A binder for this site on a GFA family protein from Betaproteobacteria faces a mixed chemical problem. Phenylalanines and prolines offer greasy surface, but they sit among acidic, basic and hydroxyl groups, which are costly to bury without a partner. The binder is an antibody Fv, numbered sequentially along each chain. Every structure and outcome here is computed, and none has been measured.

Target sequence: MIRGSCLCGQVRYEITGPLRGALNCHCSMCRKAHGAAFRSRASVKASDFRWTQGAELVTFYESSPGNHRGFCRVCGSPLLSRFDFEPSFYGLPLGALDDDPGIKPKRHVFVA

Starting design: VH: QVQLQHSGGGLEQPGGSLRISCAASGFTDDLYLMSWVRQAPGKGLQWVSTIYGDDGKTHYADSVRGRFTVSRDTSKNMVYLQMNSLRVEDTALYYCVKSYEGEAFWGQGTLVTVSS VL: DIQMTQSPATLSVSPGETVTLSCRASQSIDFGFAWYRHKAGQAPMILVSGLDPDYSGAPARFSGSGYGTEFTLTITSLQSEDFAVYYCLQRMSPPRTFGQGTKVEVK

Backbone model:
């Protein structure tokens, strides 16, 4: 079981299954959404994810058609991405994880 | 046991209308993401329409937009495709497809023939 | 709509060979690709999903890779049931779109 949370600690979640597809994405939306040179992320099955606290504090922004980026509206921490046309998976920024996911992103994409 | 069972289909003339349907069983979601895919004779697969999400958003291939309507009845576990203003190029084997947990489940298909 | 372009259109090979099929998206679809095998008279079978790289519902000889706009399907040790048409699909941006297909036929 892997736990994650926002910076202020009011939003929390648990993951009961494996993370997959870890990578570092340099696209402009990932950089702007995270205020960083790239987004470190992995995928998880939606059925393996649950909010444990503060789900009502999460705001979703539709950054492109059908792609929703969730963040804590209190502290701004990016927490996950949801996909209308692939609702069975979430994208997770690795920086929000409180436990070791057992994987590390080695691959970089969209590096100019 | 998961199952997608087709009904409807058949022969129509250009300009006519036809409704095809798909019954889903053995799934635990409320038909959250359902699609119609077709294959015309001698052609590849074409994604025709999708209905998805709790609010039932829909999307259509350009070739059918304005003529076809996808809908669902979650209380009956049914998905429908209403096909109006039919054209000869709509002749195809139509598949009902359910997306669930990263997998895709396909019905057996139903044949729609449009000819004069 | 996102265009998916497959190559080659047709591939003639012998059983037991290893083949690689290619697919290009007209704009980024992230990991939102899948590969299907379609044999005449059967429903298409999903082989590979970019969002579920641990998918195990297809034989292990099928593997896929790619991110963004360039994607591949590799079939090792081609079997008799693998002579079929293969489609790539994007499922990240509506409407979902297939590539035009690659026919793999016996040499």
């Amino acid at each position: 079981m892997i736990r994650g949370s926002c910076l202020c600690g009011q939003v929390r979640y648990e993951i009961t299954g494996p993370l997959r597809g870890a990578l570092n994405c340099h696209c402009s939306m990932c950089r702007k959404a995270h205020g960083a040179a790239f987004r470190s992320r992995a995928s998880v099955k939606a059925s393996d994810f649950r909010w444990t606290q503060g789900a009502e504090l999460v705001t979703f922004y539709e950054s492109s058609p059908g792609n929703h980026r969730g963040f804590c509206r209190v502290c701004g921490s990016p927490l996950l991405s949801r996909f209308d046309f692939e609702p069975s998976f979430y994208g997770l920024p690795l920086g929000a994880l409180d436990d070791d996911p057992g994987i590390k992103p080695k691959r970089h994409v969209f590096v100019a | 046991q998961v199952q997608l069972q087709h009904s409807g289909g058949g022969l129509e003339q250009p300009g006519g209308s036809l409704r095809i349907s798909c019954a889903a069983s053995g799934f635990t979601d409320d038909l959250y993401l359902m699609s119609w895919v077709r294959q015309a004779p001698g052609k590849g697969l074409q994604w025709v329409s999708t209905i998805y999400g709790d609010d039932g958003k829909t999307h259509y291939a350009d070739s059918v937009r304005g003529r076809f309507t996808v809908s669902r009845d979650t209380s009956k576990n049914m998905v429908y495709l209403q096909m109006n203003s039919l054209r000869v190029e709509d002749t195809a084997l139509y598949y009902c497809v359910k997306s669930y947990e990263g997998e895709a489940f396909w019905g057996q298909g139903t044949l729609v023939t449009v000819s004069s | 709509d996102i265009q998916m372009t497959q190559s080659p259109a047709t591939l003639s090979v012998s059983p037991g060979e290893t083949v690689t099929l290619s697919c290009r998206a007209s704009q980024s679809i992230d990991f939102g690709f899948a590969w299907y095998r379609h044999k005449a008279g059967q429903a298409p079978m999903i082989l590979v999903s970019g969002l579920d790289p641990d998918y195990s519902g297809a034989p292990a000889r099928f593997s896929g890779s790619g991110y963004g706009t360039e994607f591949t399907l590799t079939i090792t040790s081609l079997q008799s049931e693998d002579f079929a048409v293969y489609y790539c699909l994007q499922r990240m941006s509506p409407p979902r779109t297939f590539g035009q297909g690659t026919k793999v036929e016996v040499k």

At the start, the target's loop from Asp84 to Ser88 meets both antibody chains, while the light chain also reaches target Arg20, Leu23, Arg41, Phe83, Phe89, Val109 and Phe110.

Round 1 tries light-chain M92R in CDR-L3, and predicted affinity is about the same. Methionine rests against target Phe83, whereas arginine hydrogen-bonds to target Ser64 and the backbone of Pro65. Other contacts fade, including the salt bridge from light-chain Asp54 to target Arg20, which may cancel the benefit. The starting design remains the running best.

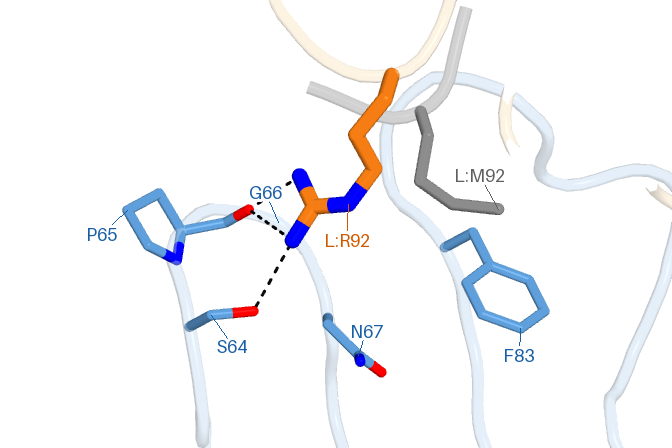
Light-chain M92R near target Ser64, Pro65 and Phe83, with the old side chain gray, the new one orange and target residues blue. In every panel, a dashed line is a polar contact in that particular model; some don't hold up in repeat predictions, and the text doesn't count them.

Round 2 combines heavy-chain E101Q + light-chain L51K and gives a predicted loss. Before the swaps, heavy-chain Glu101 in CDR-H3 only grazes target Ser88, and light-chain Leu51 in CDR-L2 lies against target Glu86 and Phe89. The variant cannot be placed reliably, so its contacts are unknown. Lysine may be too polar beside that phenylalanine, but this round cannot separate the swaps. Both are dropped.

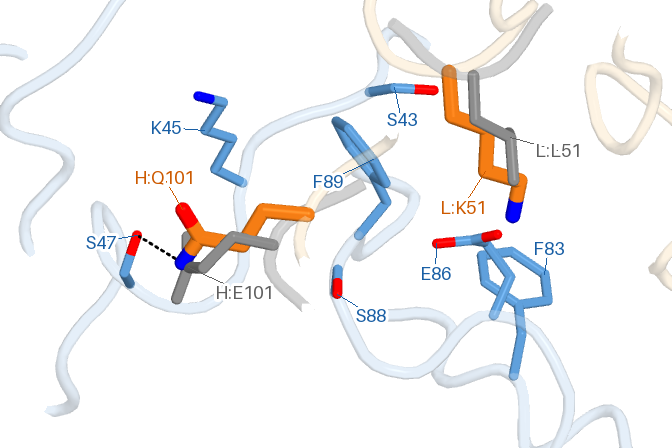
Light-chain L51K and heavy-chain E101Q with target Lys45, Glu86, Ser88 and Phe89.

In round 3, light-chain L51F + R91Y is predicted to be advantageous. Phe51 keeps the leucine's contacts and extends to target Phe83. In CDR-L3, Tyr91 gives up the arginine's salt bridge to target Glu86 and leans against that residue instead. Some heavy-chain contacts with the target loop disappear, so added aromatic packing plausibly outweighs the losses, though neither swap can take the credit alone. The pair enters the running best.

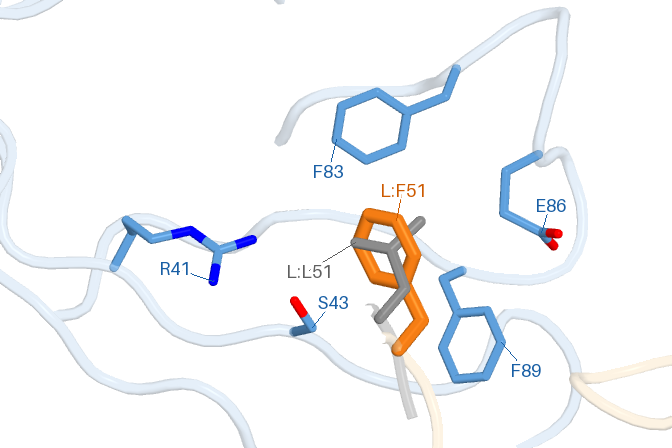
Light-chain L51F with target Phe83, Glu86 and Phe89.

Round 4, heavy-chain Y52F in CDR-H2, is predicted to be tolerated. Tyrosine contacts target Phe85, and phenylalanine contacts both Phe85 and Asp84. The hydroxyl seems dispensable at this stage, but removing it brings no clear benefit, and Tyr52 stays.

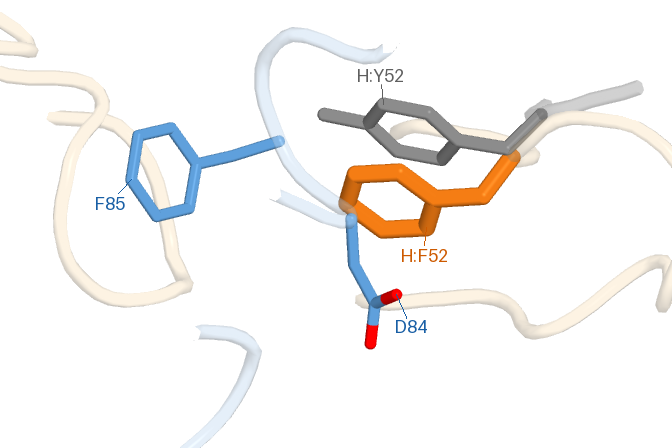
Heavy-chain Y52F beside target Asp84 and Phe85.

Round 5 returns to light-chain M92R, and predicted affinity is higher. Arginine again trades target Phe83 for hydrogen bonds to Ser64 and the Pro65 backbone, and now also lies along Phe85. Light-chain Phe51 and Tyr91 close in on that same ring as light-chain Pro94 leaves it. The aromatic neighbors, absent in round 1, appear to make the arginine worthwhile. It is carried forward.

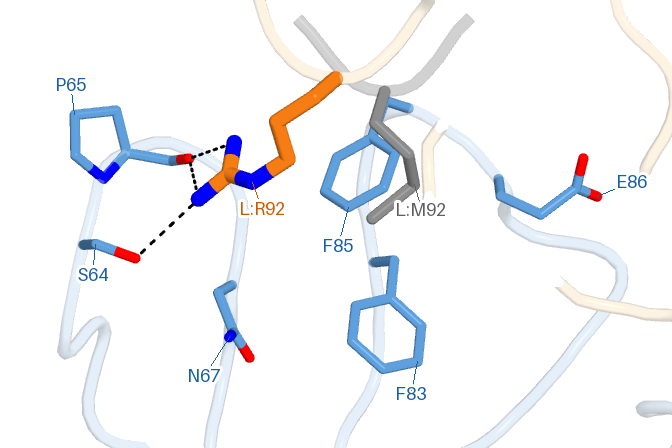
Light-chain M92R with target Ser64, Pro65, Phe83 and Phe85.

With light-chain R92H, round 6 brings a large predicted loss. Histidine only brushes target Ser64, Pro65, Asn67 and Phe85, the arginine's hydrogen bonds vanish, and light-chain Tyr91 comes away from Phe85. The short ring probably cannot span the distance to the polar partners. Arg92 is retained.

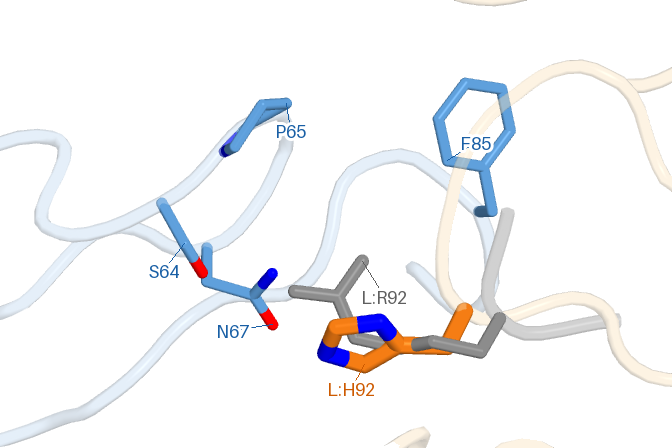
Light-chain R92H near target Ser64, Pro65, Asn67 and Phe85.

Round 7 tests heavy-chain Y52L, which is predicted to be damaging. Tyrosine by now touches target Asp84 and Phe85 only lightly; leucine keeps just a faint contact with Asp84, and light-chain Tyr91 loses Phe85. Since phenylalanine is tolerated in round 4, a ring here may help hold the loop in place. The swap is discarded.

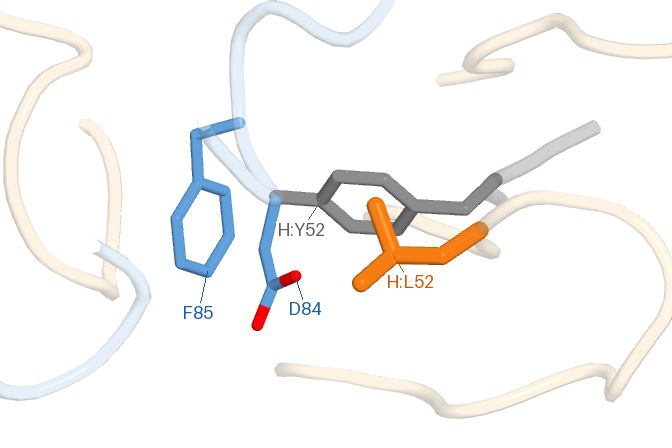
Heavy-chain Y52L beside target Asp84 and Phe85.

For round 8, heavy-chain Y100D + light-chain D52E, predicted affinity is lower. Heavy-chain position 100 exchanges contact with target Ser88 for a salt bridge to Lys45. Light-chain Glu52 preserves the bridge to target Arg20 but loses Phe89, and neighboring Pro53 slips off Arg20. The new ion pair may be too exposed to repay the lost packing, though either swap could be responsible. Neither is kept.

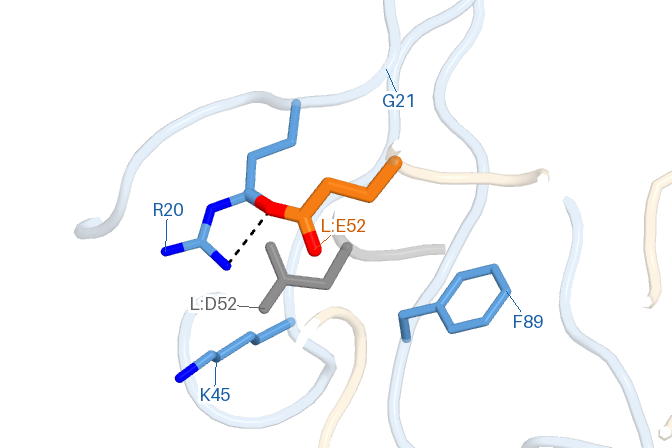
Light-chain D52E with target Arg20, Gly21 and Phe89.

Round 9 makes heavy-chain L33I in CDR-H1, for a predicted gain. Leucine has no lasting target contact by this point, while isoleucine settles against target Pro87, and light-chain Asp52 draws closer to target Arg20. Branching nearer the backbone probably places nonpolar surface where the proline ring can meet it. Ile33 joins the running best.

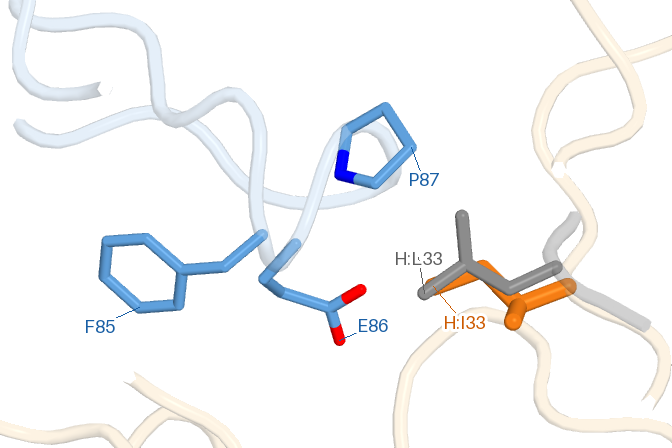
Heavy-chain L33I next to target Phe85, Glu86 and Pro87.

Heavy-chain D54I, in round 10, leaves predicted affinity essentially unchanged. This CDR-H2 aspartate skims target Pro87, and isoleucine finds no stable contact. A hydrophobic side chain presumably offers little with nothing to cover, and Asp54 remains.

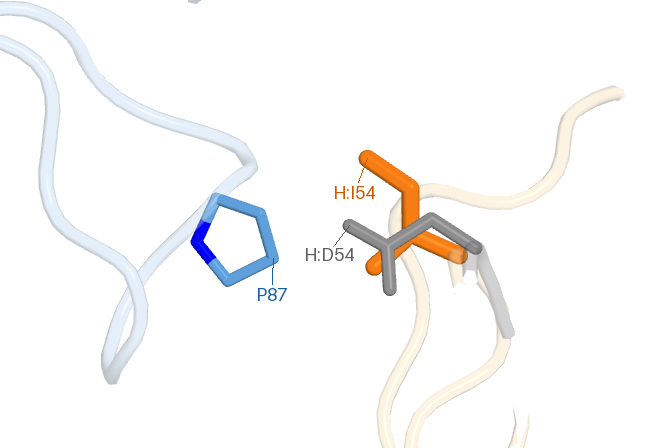
Heavy-chain D54I and target Pro87.

Round 11 introduces light-chain D30G + D52G, and the predicted loss is large. Asp30 in CDR-L1 has no persistent target contact, but Asp52 forms a salt bridge with target Arg20 and touches Phe89. No dependable model of the variant complex emerges. Removing that bridge is the likelier cause, although the glycines could also loosen their loops. Both aspartates stay.

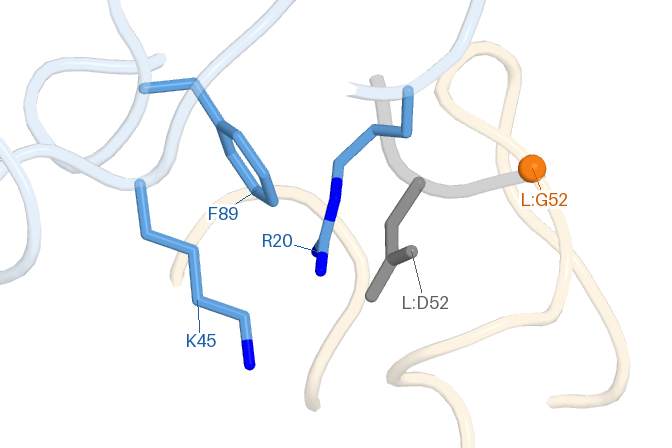
Light-chain D52G, laid onto the earlier design's pose, with target Arg20 and Phe89.

In round 12, light-chain F31G is predicted to be tolerated. The CDR-L1 phenylalanine covers target Leu23 and Arg41, whereas glycine makes only a glancing contact with Phe85. Light-chain Asp30 picks up target Phe110, and heavy-chain Glu101 gains a salt bridge to target Lys45 while loosening at Ser47 and Ser88. These shifts may compensate for the missing ring. The running best keeps Phe31.

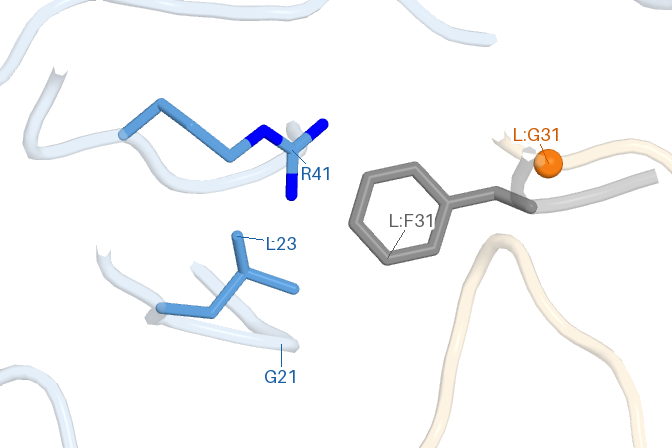
Light-chain F31G with target Leu23 and Arg41.

Round 13 joins heavy-chain Y52F + E101D + G102P with light-chain R92K, and predicted affinity is much lower. In the running best, heavy-chain Glu101 hydrogen-bonds to target Ser47 and Ser88, heavy-chain Tyr52 and Gly102 make only light contacts, and light-chain Arg92 holds target Ser64 and Pro65. The variant's placement is too uncertain to read. Aspartate shortens the reach, proline constrains the backbone and lysine lacks arginine's branched donor group, so several causes are possible. All are set aside.

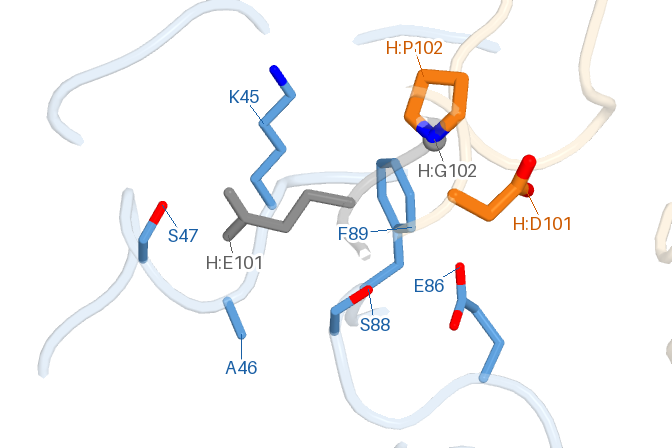
Heavy-chain E101D and G102P, laid onto the earlier design's pose, with target Lys45, Ser47, Ser88 and Phe89.

Round 14, heavy-chain I33L + Y52F with light-chain S28T + Y91L, is predicted to be strongly damaging. Heavy-chain Leu33 still meets target Pro87, heavy-chain Phe52 rests against Asp84, and light-chain Thr28 firms up a weak contact with Phe110. Light-chain Leu91, however, keeps target Glu86 but loses Phe85, and heavy-chain contacts with target Ser88 and Lys45 recede. Losing the ring at 91 and undoing round 9 may both contribute. The running best is unchanged.

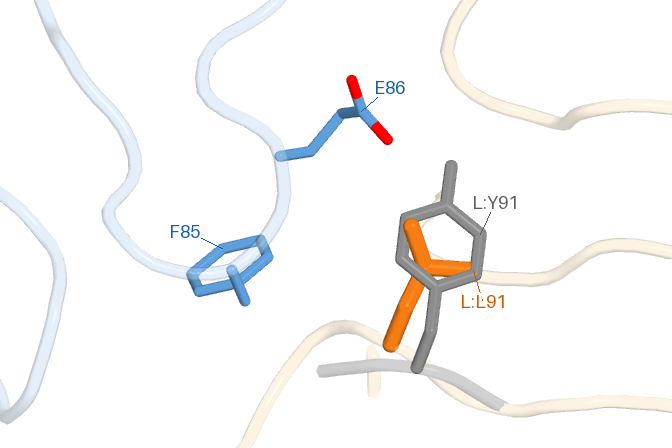
Light-chain Y91L beside target Phe85 and Glu86.

A predicted loss follows heavy-chain L31N in round 15. This CDR-H1 leucine sits against target Pro87 and Ser88, and asparagine holds neither. A polar amide is probably a poor cover for the proline ring, so Leu31 is kept.

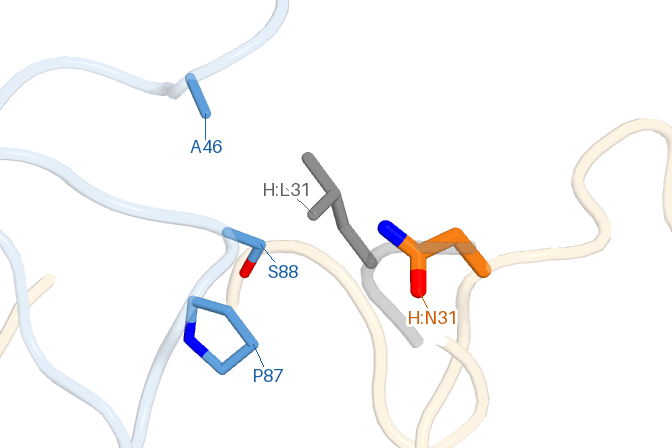
Heavy-chain L31N near target Pro87 and Ser88.

Round 16 tries heavy-chain E101R, and predicted affinity falls sharply. Arginine still touches target Lys45 and hydrogen-bonds to Ser47, but loses the glutamate's bond to the Ser47 backbone and its hold on Ser88. Heavy-chain Tyr100 also leaves Ser88. A bulky cation beside the lysine likely disturbs the loop's seating, and the swap is rejected.

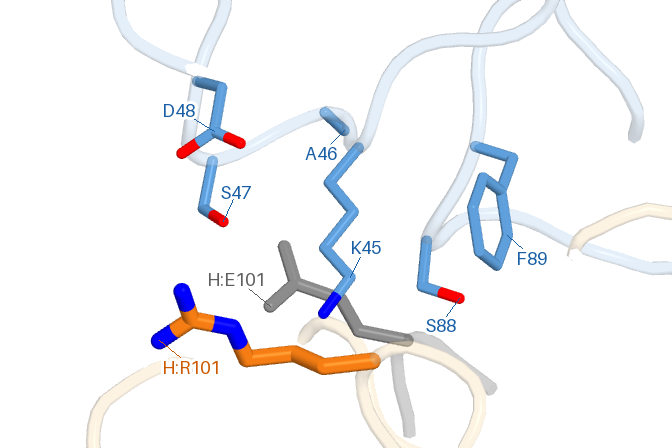
Heavy-chain E101R with target Lys45, Ser47 and Ser88.

Round 17 takes heavy-chain E101Q alone, with no clear predicted change. Glutamine retains the contact with target Lys45, a hydrogen bond to Ser47 and the main-chain bond to Ser88, though not the bond to the Ser47 backbone. Size and polarity thus seem to matter more than negative charge. This also casts suspicion on light-chain L51K in round 2, albeit in a different background. Glu101 stays.

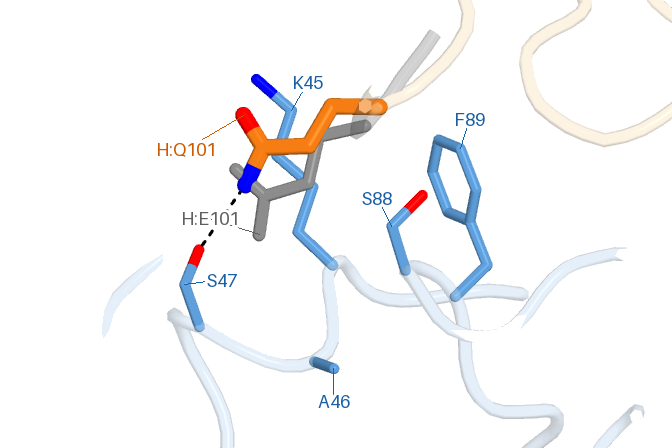
Heavy-chain E101Q with target Lys45, Ser47 and Ser88.

Round 18 combines heavy-chain S99T + Y100G with light-chain D54E + P94Y and yields a predicted gain. Light-chain Glu54 lies along target Arg20 and hydrogen-bonds to the Gly21 backbone, where aspartate only brushed the arginine. Heavy-chain Gly100 gives up most of the tyrosine's contact with target Ser88, and heavy-chain Glu101 loosens somewhat. Heavy-chain position 99 and light-chain position 94 make no sustained target contact before or after. Glutamate's longer reach is a plausible explanation, but no variant isolates it. All four swaps are carried forward.

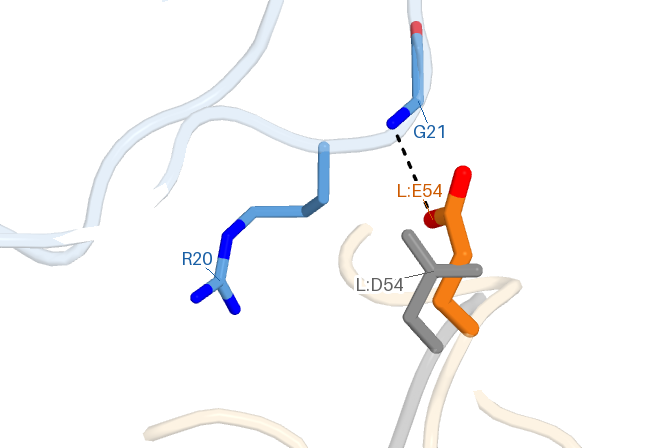
Light-chain D54E with target Arg20 and Gly21.

This design is the overall best, with a confidently modelled interface and predicted affinity far above that of the start. It carries heavy-chain L33I + S99T + Y100G and light-chain L51F + D54E + R91Y + M92R + P94Y.

Final design: VH: QVQLQHSGGGLEQPGGSLRISCAASGFTDDLYIMSWVRQAPGKGLQWVSTIYGDDGKTHYADSVRGRFTVSRDTSKNMVYLQMNSLRVEDTALYYCVKTGEGEAFWGQGTLVTVSS VL: DIQMTQSPATLSVSPGETVTLSCRASQSIDFGFAWYRHKAGQAPMILVSGFDPEYSGAPARFSGSGYGTEFTLTITSLQSEDFAVYYCLQYRSYPRTFGQGTKVEVK

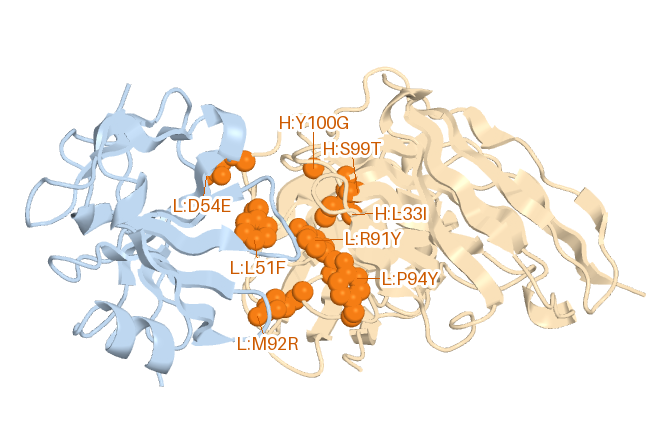
The whole final complex, with the target pale blue, the binder pale orange and side chains that differ from the start as orange spheres.

For this target, the predictions favor enclosing the stretch from Phe83 to Phe89 in aromatic and aliphatic side chains, with polar anchors around it. Light-chain Phe51 and Tyr91, gained as a pair, surround target Phe85 and Glu86. With them in place, light-chain position 92 favors arginine, reaching target Ser64 and the Pro65 backbone. On the heavy chain, the preferences are leucine at 31 and isoleucine at 33 beside target Pro87 and Ser88, an aromatic ring at 52, and glutamate or glutamine at 101 facing target Lys45 and Ser47. Target Arg20 and Gly21 appear best served by light-chain Asp52 and Glu54, although the evidence comes from combined swaps. Light-chain Tyr67 covers target Val109 and Phe110 but is untested, while the ring at light-chain 31 seems dispensable.

The predictions disfavor histidine at light-chain 92 and, on the heavy chain, asparagine at 31, leucine at 52 and arginine at 101. Less certainly, they argue against lysine at light-chain 51, leucine at light-chain 91 and removing the acid at light-chain 52.